# A nanobody interface with a prophage protein

The starting design is a nanobody that meets its target, a prophage protein, with all three CDR loops.

Target: MEIINMKTIAYQTIKSIADIKLVTTSYPDTFTVYPVAIYSTQHKSHFRDSDMNELLTKWTITIDLFLDQGSLTGITNQLIAKFSAMGFSNDVGDENLSGISRVFIKFTGIVDNAMNRVYEK

Starting design: EVQLVESGGGVVQPGGSLRLSCAASGFTFSNYVMYWYRQAAGIERELIASINNKGVTRYVDSVKGRFTISRDNSENTMYLQMNSLRAEDTGLYYCTAYPNLLYADPDRENYNYWGQGTLVTVSS

Folding the sequences together gives this model.
């Protein structure tokens, strides 16, 4: 049984936020556009049945947002709304790096590969 | 506009049967995972059965073997056949829907849709 690829779904969700100018998976040597979202995903088996099918997968989606001027609050709230609507929980941190705003968001959820949804306990 | 309308609730004696229906409109029914929840007075809502868009089903232990969830995608309707009803099955039964993540539109703002509920009373 194949697991749901949340990396693809996360990309499409992040890209749907119109104010984000670049969505990528790796940090560039030089940032040329803002706002930029750099994201990554991790997953691990949460439950397998007796036939070794992975029925539940724990996913972590991390998004690192950078902006040279202005506020990331609007983008952050939109991302939280979209992923929480799916059922992901989140942790958010922010900082200022010599005038560059940074917001880091960690979304966590258990994905049900048979029901194709974020698992509801 | 998404709508889920439950029907088929009523009063029944222990050991009896009921069949609930959930009529769906306003979305592509075949792309949604469907659920039945129930809520007894003073208790949190409880998920009791689920069915995905391919017909794969799950049940909580308390209803397994007594309840059967099914769907008819051509009629945009989900069903719950309830047999061997017990007093503890009394409650308000809700139909819910969640878009299959493989088909969900990324512009979507809501993933959890609920009906108004239909009352089932099992009394001796």
């Amino acid at each position: 049984m194949e697991i749901i690829n949340m990396k693809t779904i996360a990309y499409q969700t992040i890209k749907s936020i119109a104010d984000i100018k670049l969505v990528t998976t790796s940090y560039p040597d030089t940032f040329t556009v803002y706002p930029v979202a750099i994201y990554s995903t991790q997953h691990k088996s949460h439950f397998r049945d007796s036939d070794m099918n992975e029925l539940l997968t724990k996913w972590t989606i991390t998004i690192d947002l950078f902006l040279d001027q202005g506020s990331l609050t609007g983008i952050t709230n939109q991302l939280i709304a979209k992923f929480s609507a799916m059922g992901f929980s989140n942790d958010v941190g922010d900082e200022n790096l010599s005038g560059i705003s940074r917001v880091f968001i960690k979304f966590t959820g258990i994905v049900d590969n048979a029901m194709n949804r974020v698992y509801e306990k | 506009e998404v709508q889920l309308v439950e029907s088929g609730g009523g009063v029944v004696q222990p050991g009896g049967s009921l069949r609930l229906s959930c009529a769906a409109s306003g979305f592509t029914f075949s792309n949604y995972v469907m659920y039945w929840y129930r809520q007894a007075a003073g208790i949190e809502r409880e998920l009791i059965a689920s069915i995905n868009n391919k017909g794969v089903t799950r049940y909580v232990d308390s209803v397994k073997g007594r309840f059967t969830i099914s769907r008819d995608n051509s009629e945009n309707t989900m069903y719950l056949q309830m047999n061997s009803l017990r007093a503890e099955d009394t409650g308000l039964y809700y139909c819910t829907a969640y878009p299959n993540l493989l088909y969900a539109d990324p512009d979507r703002e809501n993933y959890n849709y609920w009906g108004q509920g239909t009352l089932v009373t099992v009394s001796s």

Numbering runs sequentially along each chain, not by an antibody scheme. CDR1 and CDR2 sit against the target stretch from Asp112 to Arg117. CDR3 hydrogen-bonds to the target strand at Asn116 and Val118 and reaches the helix carrying Ala85 and Met86. All structures and binding outcomes here are computed, not measured.

Each step alters the template, meaning the best design so far.

## Around target Met115 and Asn116

Step 1 combines V33P and N100S. Binder Val33 rests on target Met115, and binder Asn100 hydrogen-bonds to target Asn116. The pair greatly weakens predicted affinity. No reliable bound arrangement emerges, and neither substitution can be blamed alone.

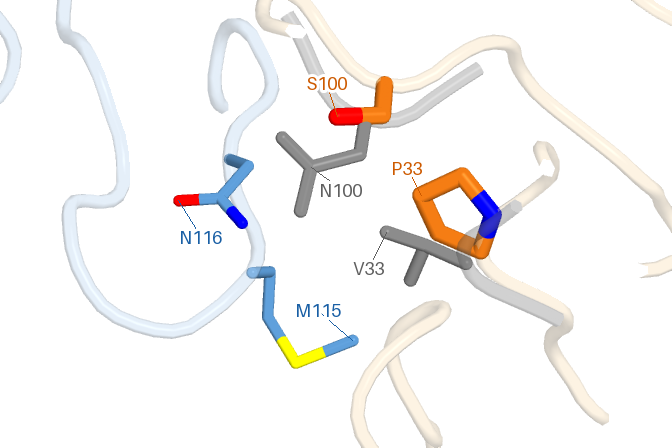
V33P and N100S beside target Met115 and Asn116, with old side chains gray, new ones orange and target residues blue. Dashes in these pictures mark polar contacts in a single prediction; the description keeps to bonds found in a majority of the models.

Step 2, Y98G, removes a CDR3 ring that lies against target Met86 and Arg117 and hydrogen-bonds to the target backbone. Modelled engagement is comparable to the template's, and Tyr98 stays. Glycine makes no lasting contact, but new packing by binder Val56 and Leu101 may compensate.

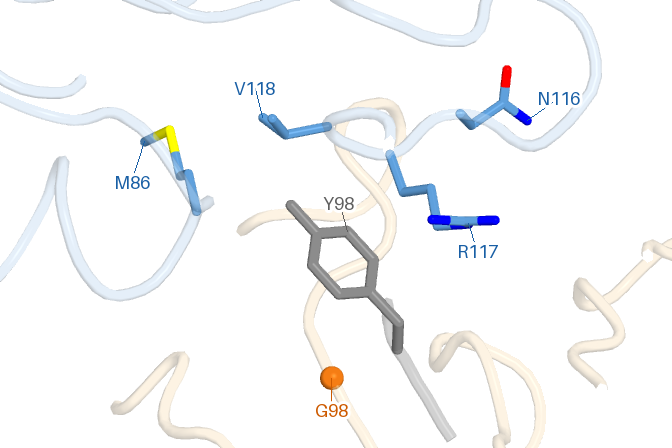
Y98G with target Met86, Arg117 and Val118.

Step 3, R58S, replaces a CDR2 arginine that forms a salt bridge with target Asp112 and leans on Met115. The variant is expected to fall short of the template. Serine only grazes Met115, and the lost charge pairing probably matters.

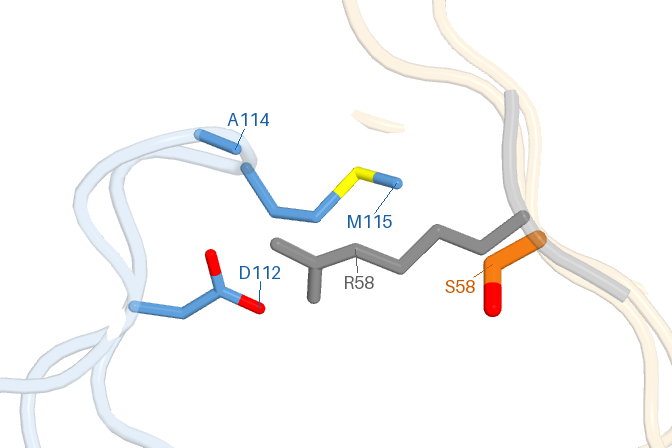
R58S near target Asp112 and Met115.

Step 4 makes N52F in CDR2, where asparagine hydrogen-bonds to the backbone of target Ala114 and touches Met115. This sharply reduces predicted binding. Phenylalanine contacts target Met115 and Asn116, but that apparently cannot replace the hydrogen bond.

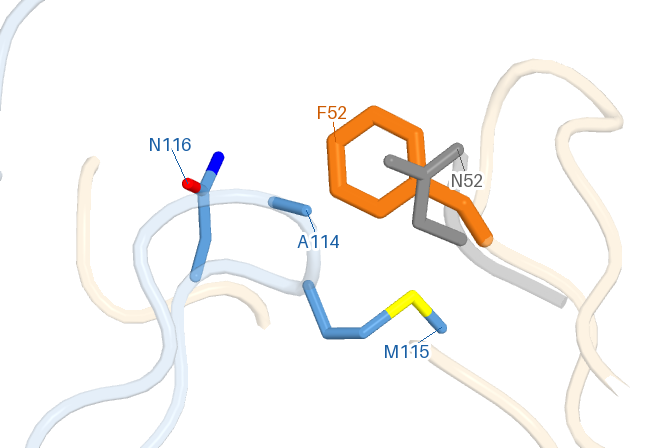
N52F with target Ala114, Met115 and Asn116.

Step 5 changes the binder by N100Y, replacing the amide bonded to target Asn116. What follows is a large predicted impairment. No trustworthy placement is found, so crowding by the larger ring is only a guess.

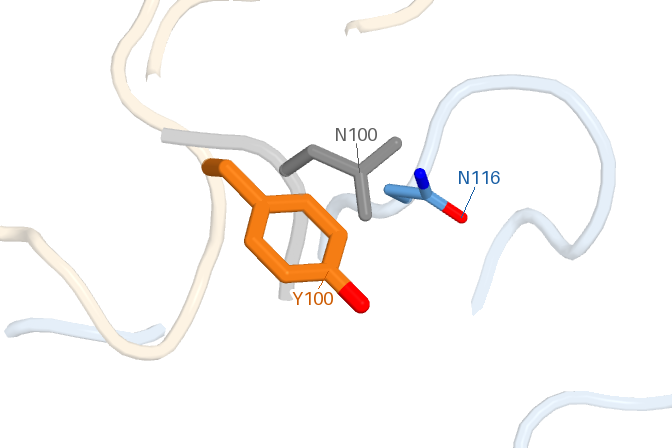
N100Y beside target Asn116.

## Target Arg117 and the nearby hydrophobic patch

Step 6 pairs Y35D with L102Y. Binder Tyr35 touches and hydrogen-bonds to target Arg117, while binder Leu102 rests on target Asn116. The pair improves predicted affinity, and this variant becomes the template. Asp35 forms a salt bridge with Arg117, and Tyr102 reaches target Ile4 while keeping Asn116. Charge pairing, wider packing or both could be responsible.

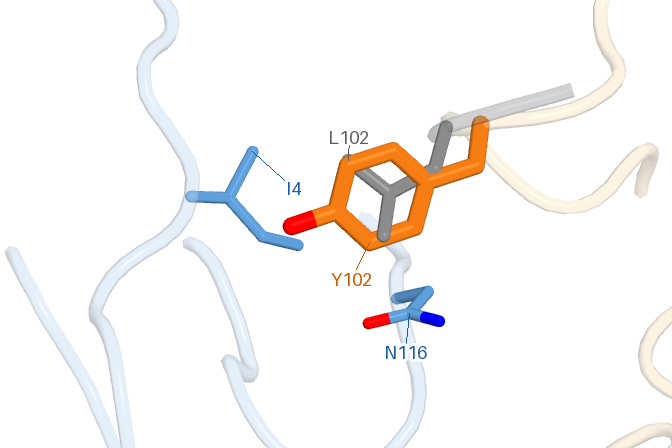
L102Y with target Ile4 and Asn116.

Step 7 is L101P. This CDR3 leucine contacts target Ile4, Met86 and Asn116 through Val118, and shares a backbone hydrogen bond with Asn116. Modelled engagement is greatly reduced. Proline touches only target Ile9 and Asn116, and the bond disappears, probably because proline has no backbone NH to donate.

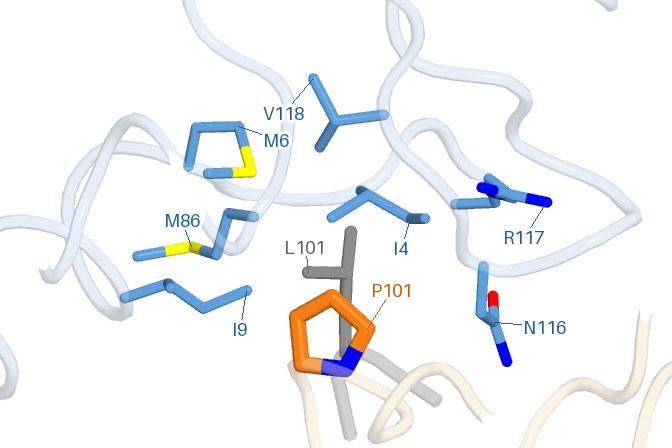
L101P among target Ile4, Ile9, Met86 and Asn116.

Step 8, L101I, swaps the same leucine, with the same contacts, for its isomer. The variant is expected to surpass the template and takes its place. Ile101 keeps the backbone bond and the packing against target Met86 and Val118, trading Ile4 and Arg117 for Met6. Its branching may suit this patch better. Elsewhere, binder Val33 meets target Arg117, binder Ala104 meets target Ala85, and binder Asn52 bonds to the backbone of target Met115.

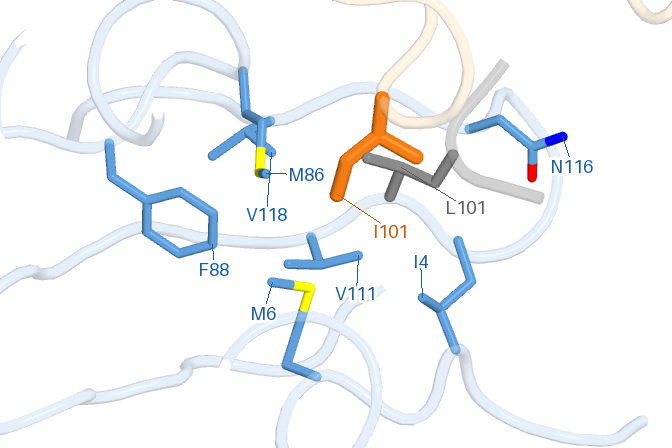
L101I among target Met6, Met86, Asn116 and Val118.

Step 9 combines N52V and Y102P. Binder Asn52 bonds to the backbone of target Ala114 and Met115, and binder Tyr102 covers target Ile4, Ile9 and Asn116. Together the substitutions sharply reduce predicted binding, leaving no dependable model of the complex. Valine cannot make side-chain hydrogen bonds and proline may distort CDR3, but their effects are not separated.

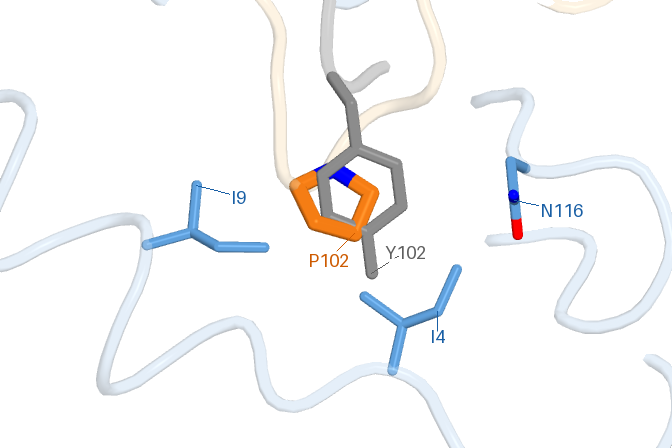
Y102P with target Ile4, Ile9 and Asn116.

Step 10 makes Y98R, where tyrosine now lies against target Arg117 and Val118 and bonds to the latter's backbone. The predicted result is impaired binding. Arg98 puts a positive charge near target Arg117, which suggests repulsion.

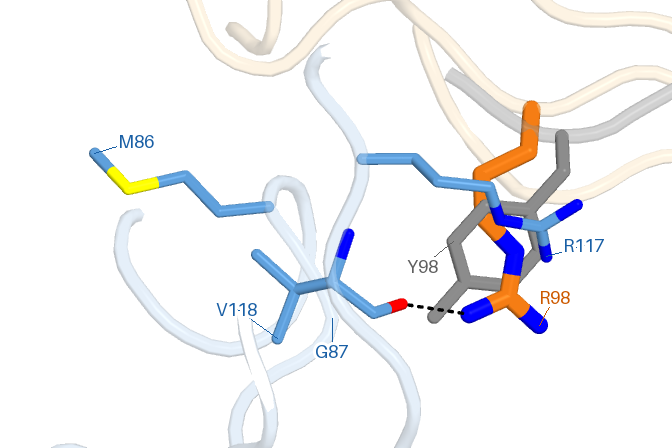
Y98R near target Arg117 and Val118.

Step 11 joins Y98D and Y102Q, replacing the ring on target Arg117 and Val118 and the ring on target Ile4, Ile9 and Asn116. This greatly weakens computed affinity. Asp98 forms salt bridges with target Arg117 and Lys121, but Gln102 retains only Asn116, and binder Ala104 loses its helix contacts. Lost hydrophobic packing may outweigh the new charge pairs.

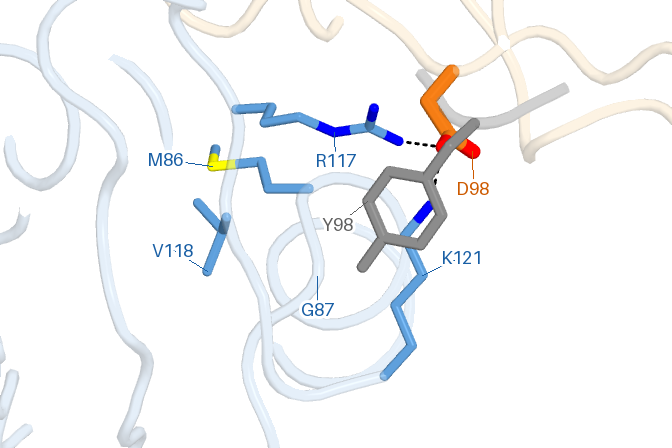
Y98D with target Arg117, Val118 and Lys121.

Step 12 combines I51D with Y98D. Binder Ile51 only brushes target Met115, while binder Tyr98 covers target Arg117 and Val118. The variant is expected to bind less well than the template. Asp51 stays marginal and Asp98 pairs with Arg117, but binder Asn52 loses its Met115 bond and binder Ile101 leaves target Met6. Either substitution could carry the cost.

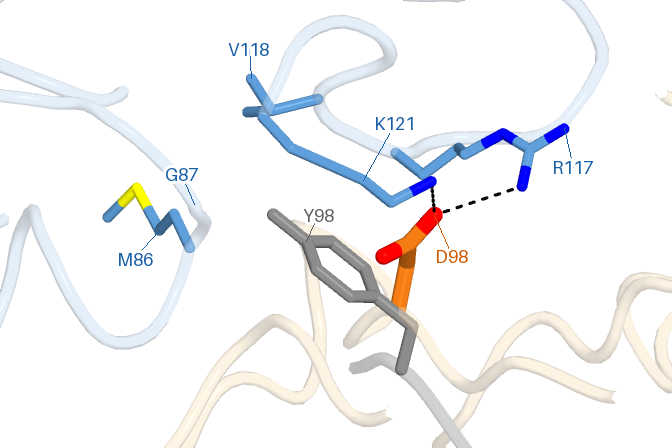
Y98D beside target Met86, Arg117 and Val118.

## The target's Ala114 loop, adjoining strand and Ala85 helix

Step 13 makes V33Q and N100T. Binder Val33 sits against target Arg117, and binder Asn100 now scarcely reaches target Met115 and Asn116. The pair strongly reduces predicted binding. No reliable complex is obtained, so contacts cannot explain the loss.

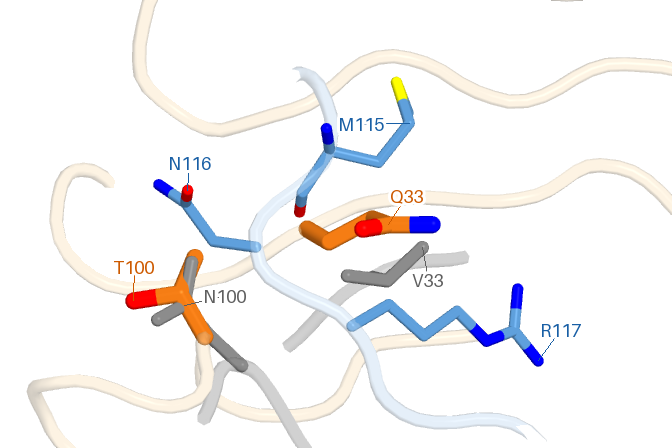
V33Q and N100T with target Met115, Asn116 and Arg117.

Step 14 changes CDR2 by V56K, where valine rests on target Ala114 and Met115. Impairment is the predicted result. Lysine hardly touches either, and binder Asn52 loses its Met115 bond. A compact nonpolar side chain seems to suit this loop better.

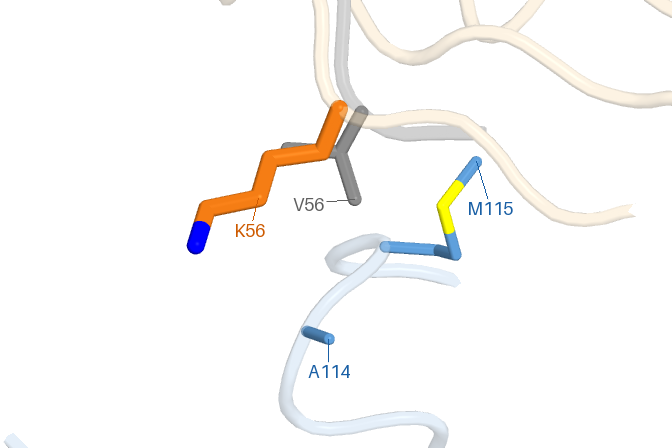
V56K beside target Ala114 and Met115.

Step 15, V33D, puts an acid in place of the valine touching target Arg117. Predicted affinity weakens greatly. Asp33 gains a salt bridge to Arg117, yet binder Ser50 loses its hydrogen bond to that residue, and binder Asn52 and Val56 lose loop contacts. The charge may disrupt the neighboring network.

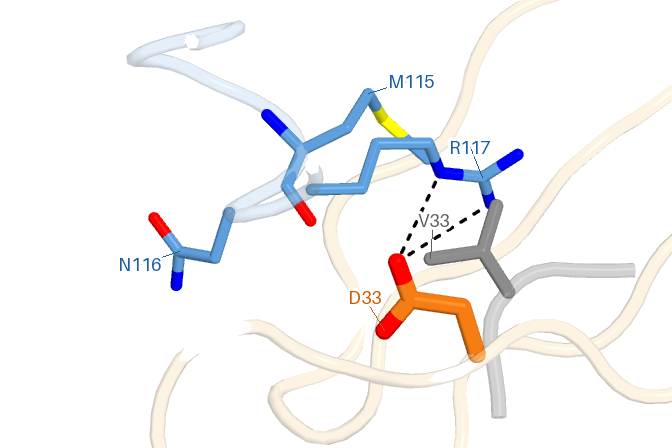
V33D with target Met115 and Arg117.

Step 16, V33A, trims that same valine beside target Arg117. Modelled engagement falls far below the template's. Alanine holds no stable contact, and binder Asn52 again loses its bond to target Met115. Valine's size and nonpolar shape may both help seat the loops.

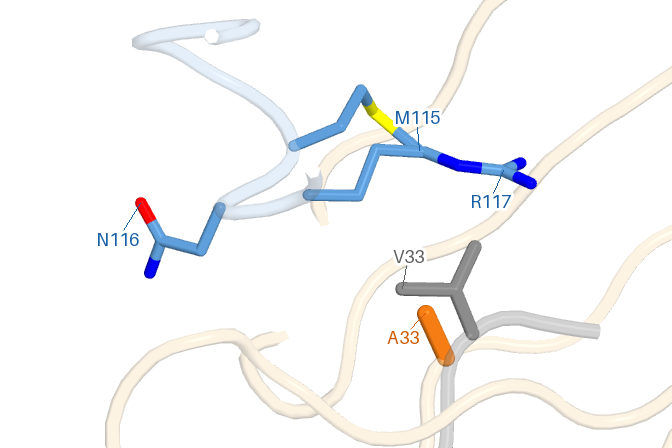
V33A with target Met115 and Arg117.

Step 17 combines V56Y with the reversion I101L. Binder Val56 contacts target Ala114 and Met115, and binder Ile101 contacts target Met6, Met86, Asn116 and Val118. The variant is expected to fall short of the template. Tyr56 merely skims the loop, Leu101 resumes its earlier contacts, and the gains of step 8 vanish. This fits a preference for isoleucine, though tyrosine may contribute.

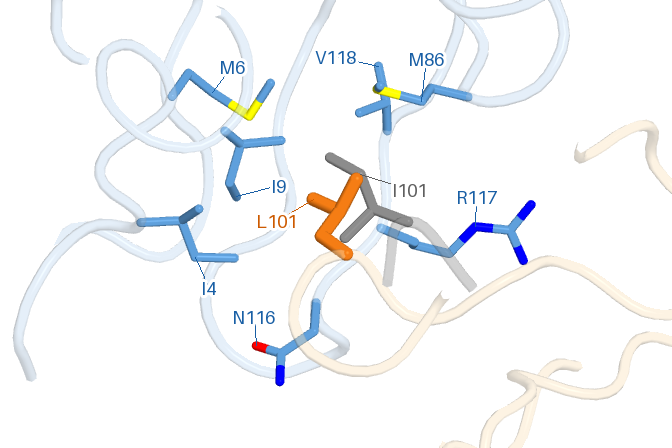
I101L among target Ile4, Met6, Met86 and Val118.

Step 18, A104G, removes a CDR3 methyl group lying against target Ala85 and Met86. This sharply reduces predicted binding. Glycine only grazes Ala85, and binder Ile101 loses Met86. Lost packing and a more flexible loop are plausible causes.

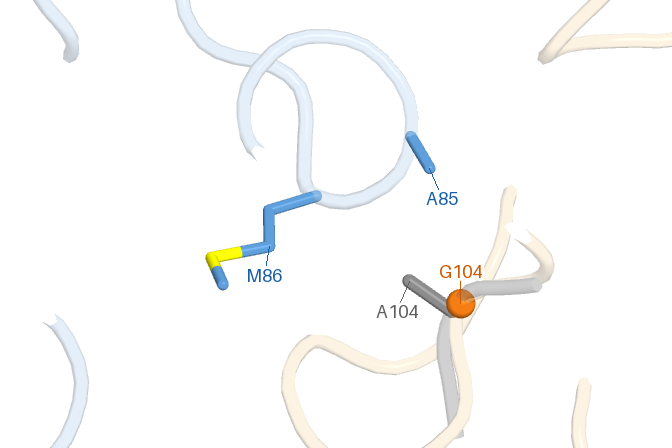
A104G beside target Ala85 and Met86.

## The whole interface

The best design is the step 8 template, carrying Y35D, L101I and L102Y. It is predicted to bind better than the start, with moderate confidence in the modelled interface.

Best design: EVQLVESGGGVVQPGGSLRLSCAASGFTFSNYVMDWYRQAAGIERELIASINNKGVTRYVDSVKGRFTISRDNSENTMYLQMNSLRAEDTGLYYCTAYPNIYYADPDRENYNYWGQGTLVTVSS

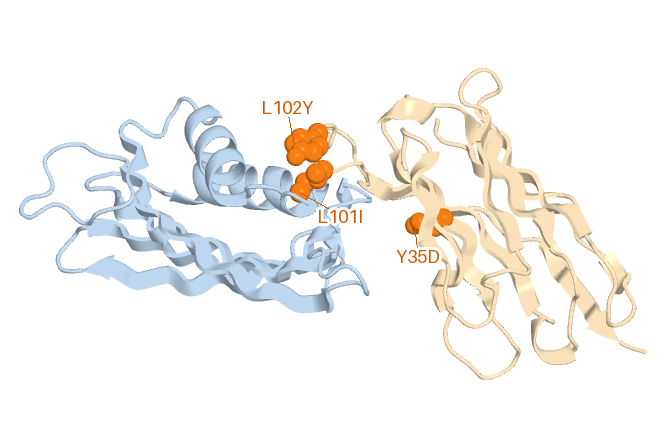
The whole complex, with the target pale blue, the binder pale orange and the Y35D, L101I and L102Y side chains as orange spheres.

The predictions favor a CDR3 that bonds backbone to backbone with target Asn116 and covers the nearby hydrophobic surface, using Ile101 against target Met6, Met86 and Val118, and Ala104 against the helix. Binder Asp35, facing target Arg117, and Tyr102, covering target Ile4 and Ile9, are favored as a pair. Along the target's Asp112 to Arg117 stretch, they favor compact valines at binder positions 33 and 56, a hydrogen-bonding Asn52 and a positively charged Arg58.

They disfavor proline at binder position 101, glycine at 104, and either aspartate or alanine at 33. Every variant replacing binder Asn100 also fares much worse, although only tyrosine is tested alone. Position 98 tolerates glycine in the starting design, but all variants with a charge there lose ground. An extra salt bridge to target Arg117 brings no predicted gain when it comes at the expense of the surrounding packing and hydrogen bonds.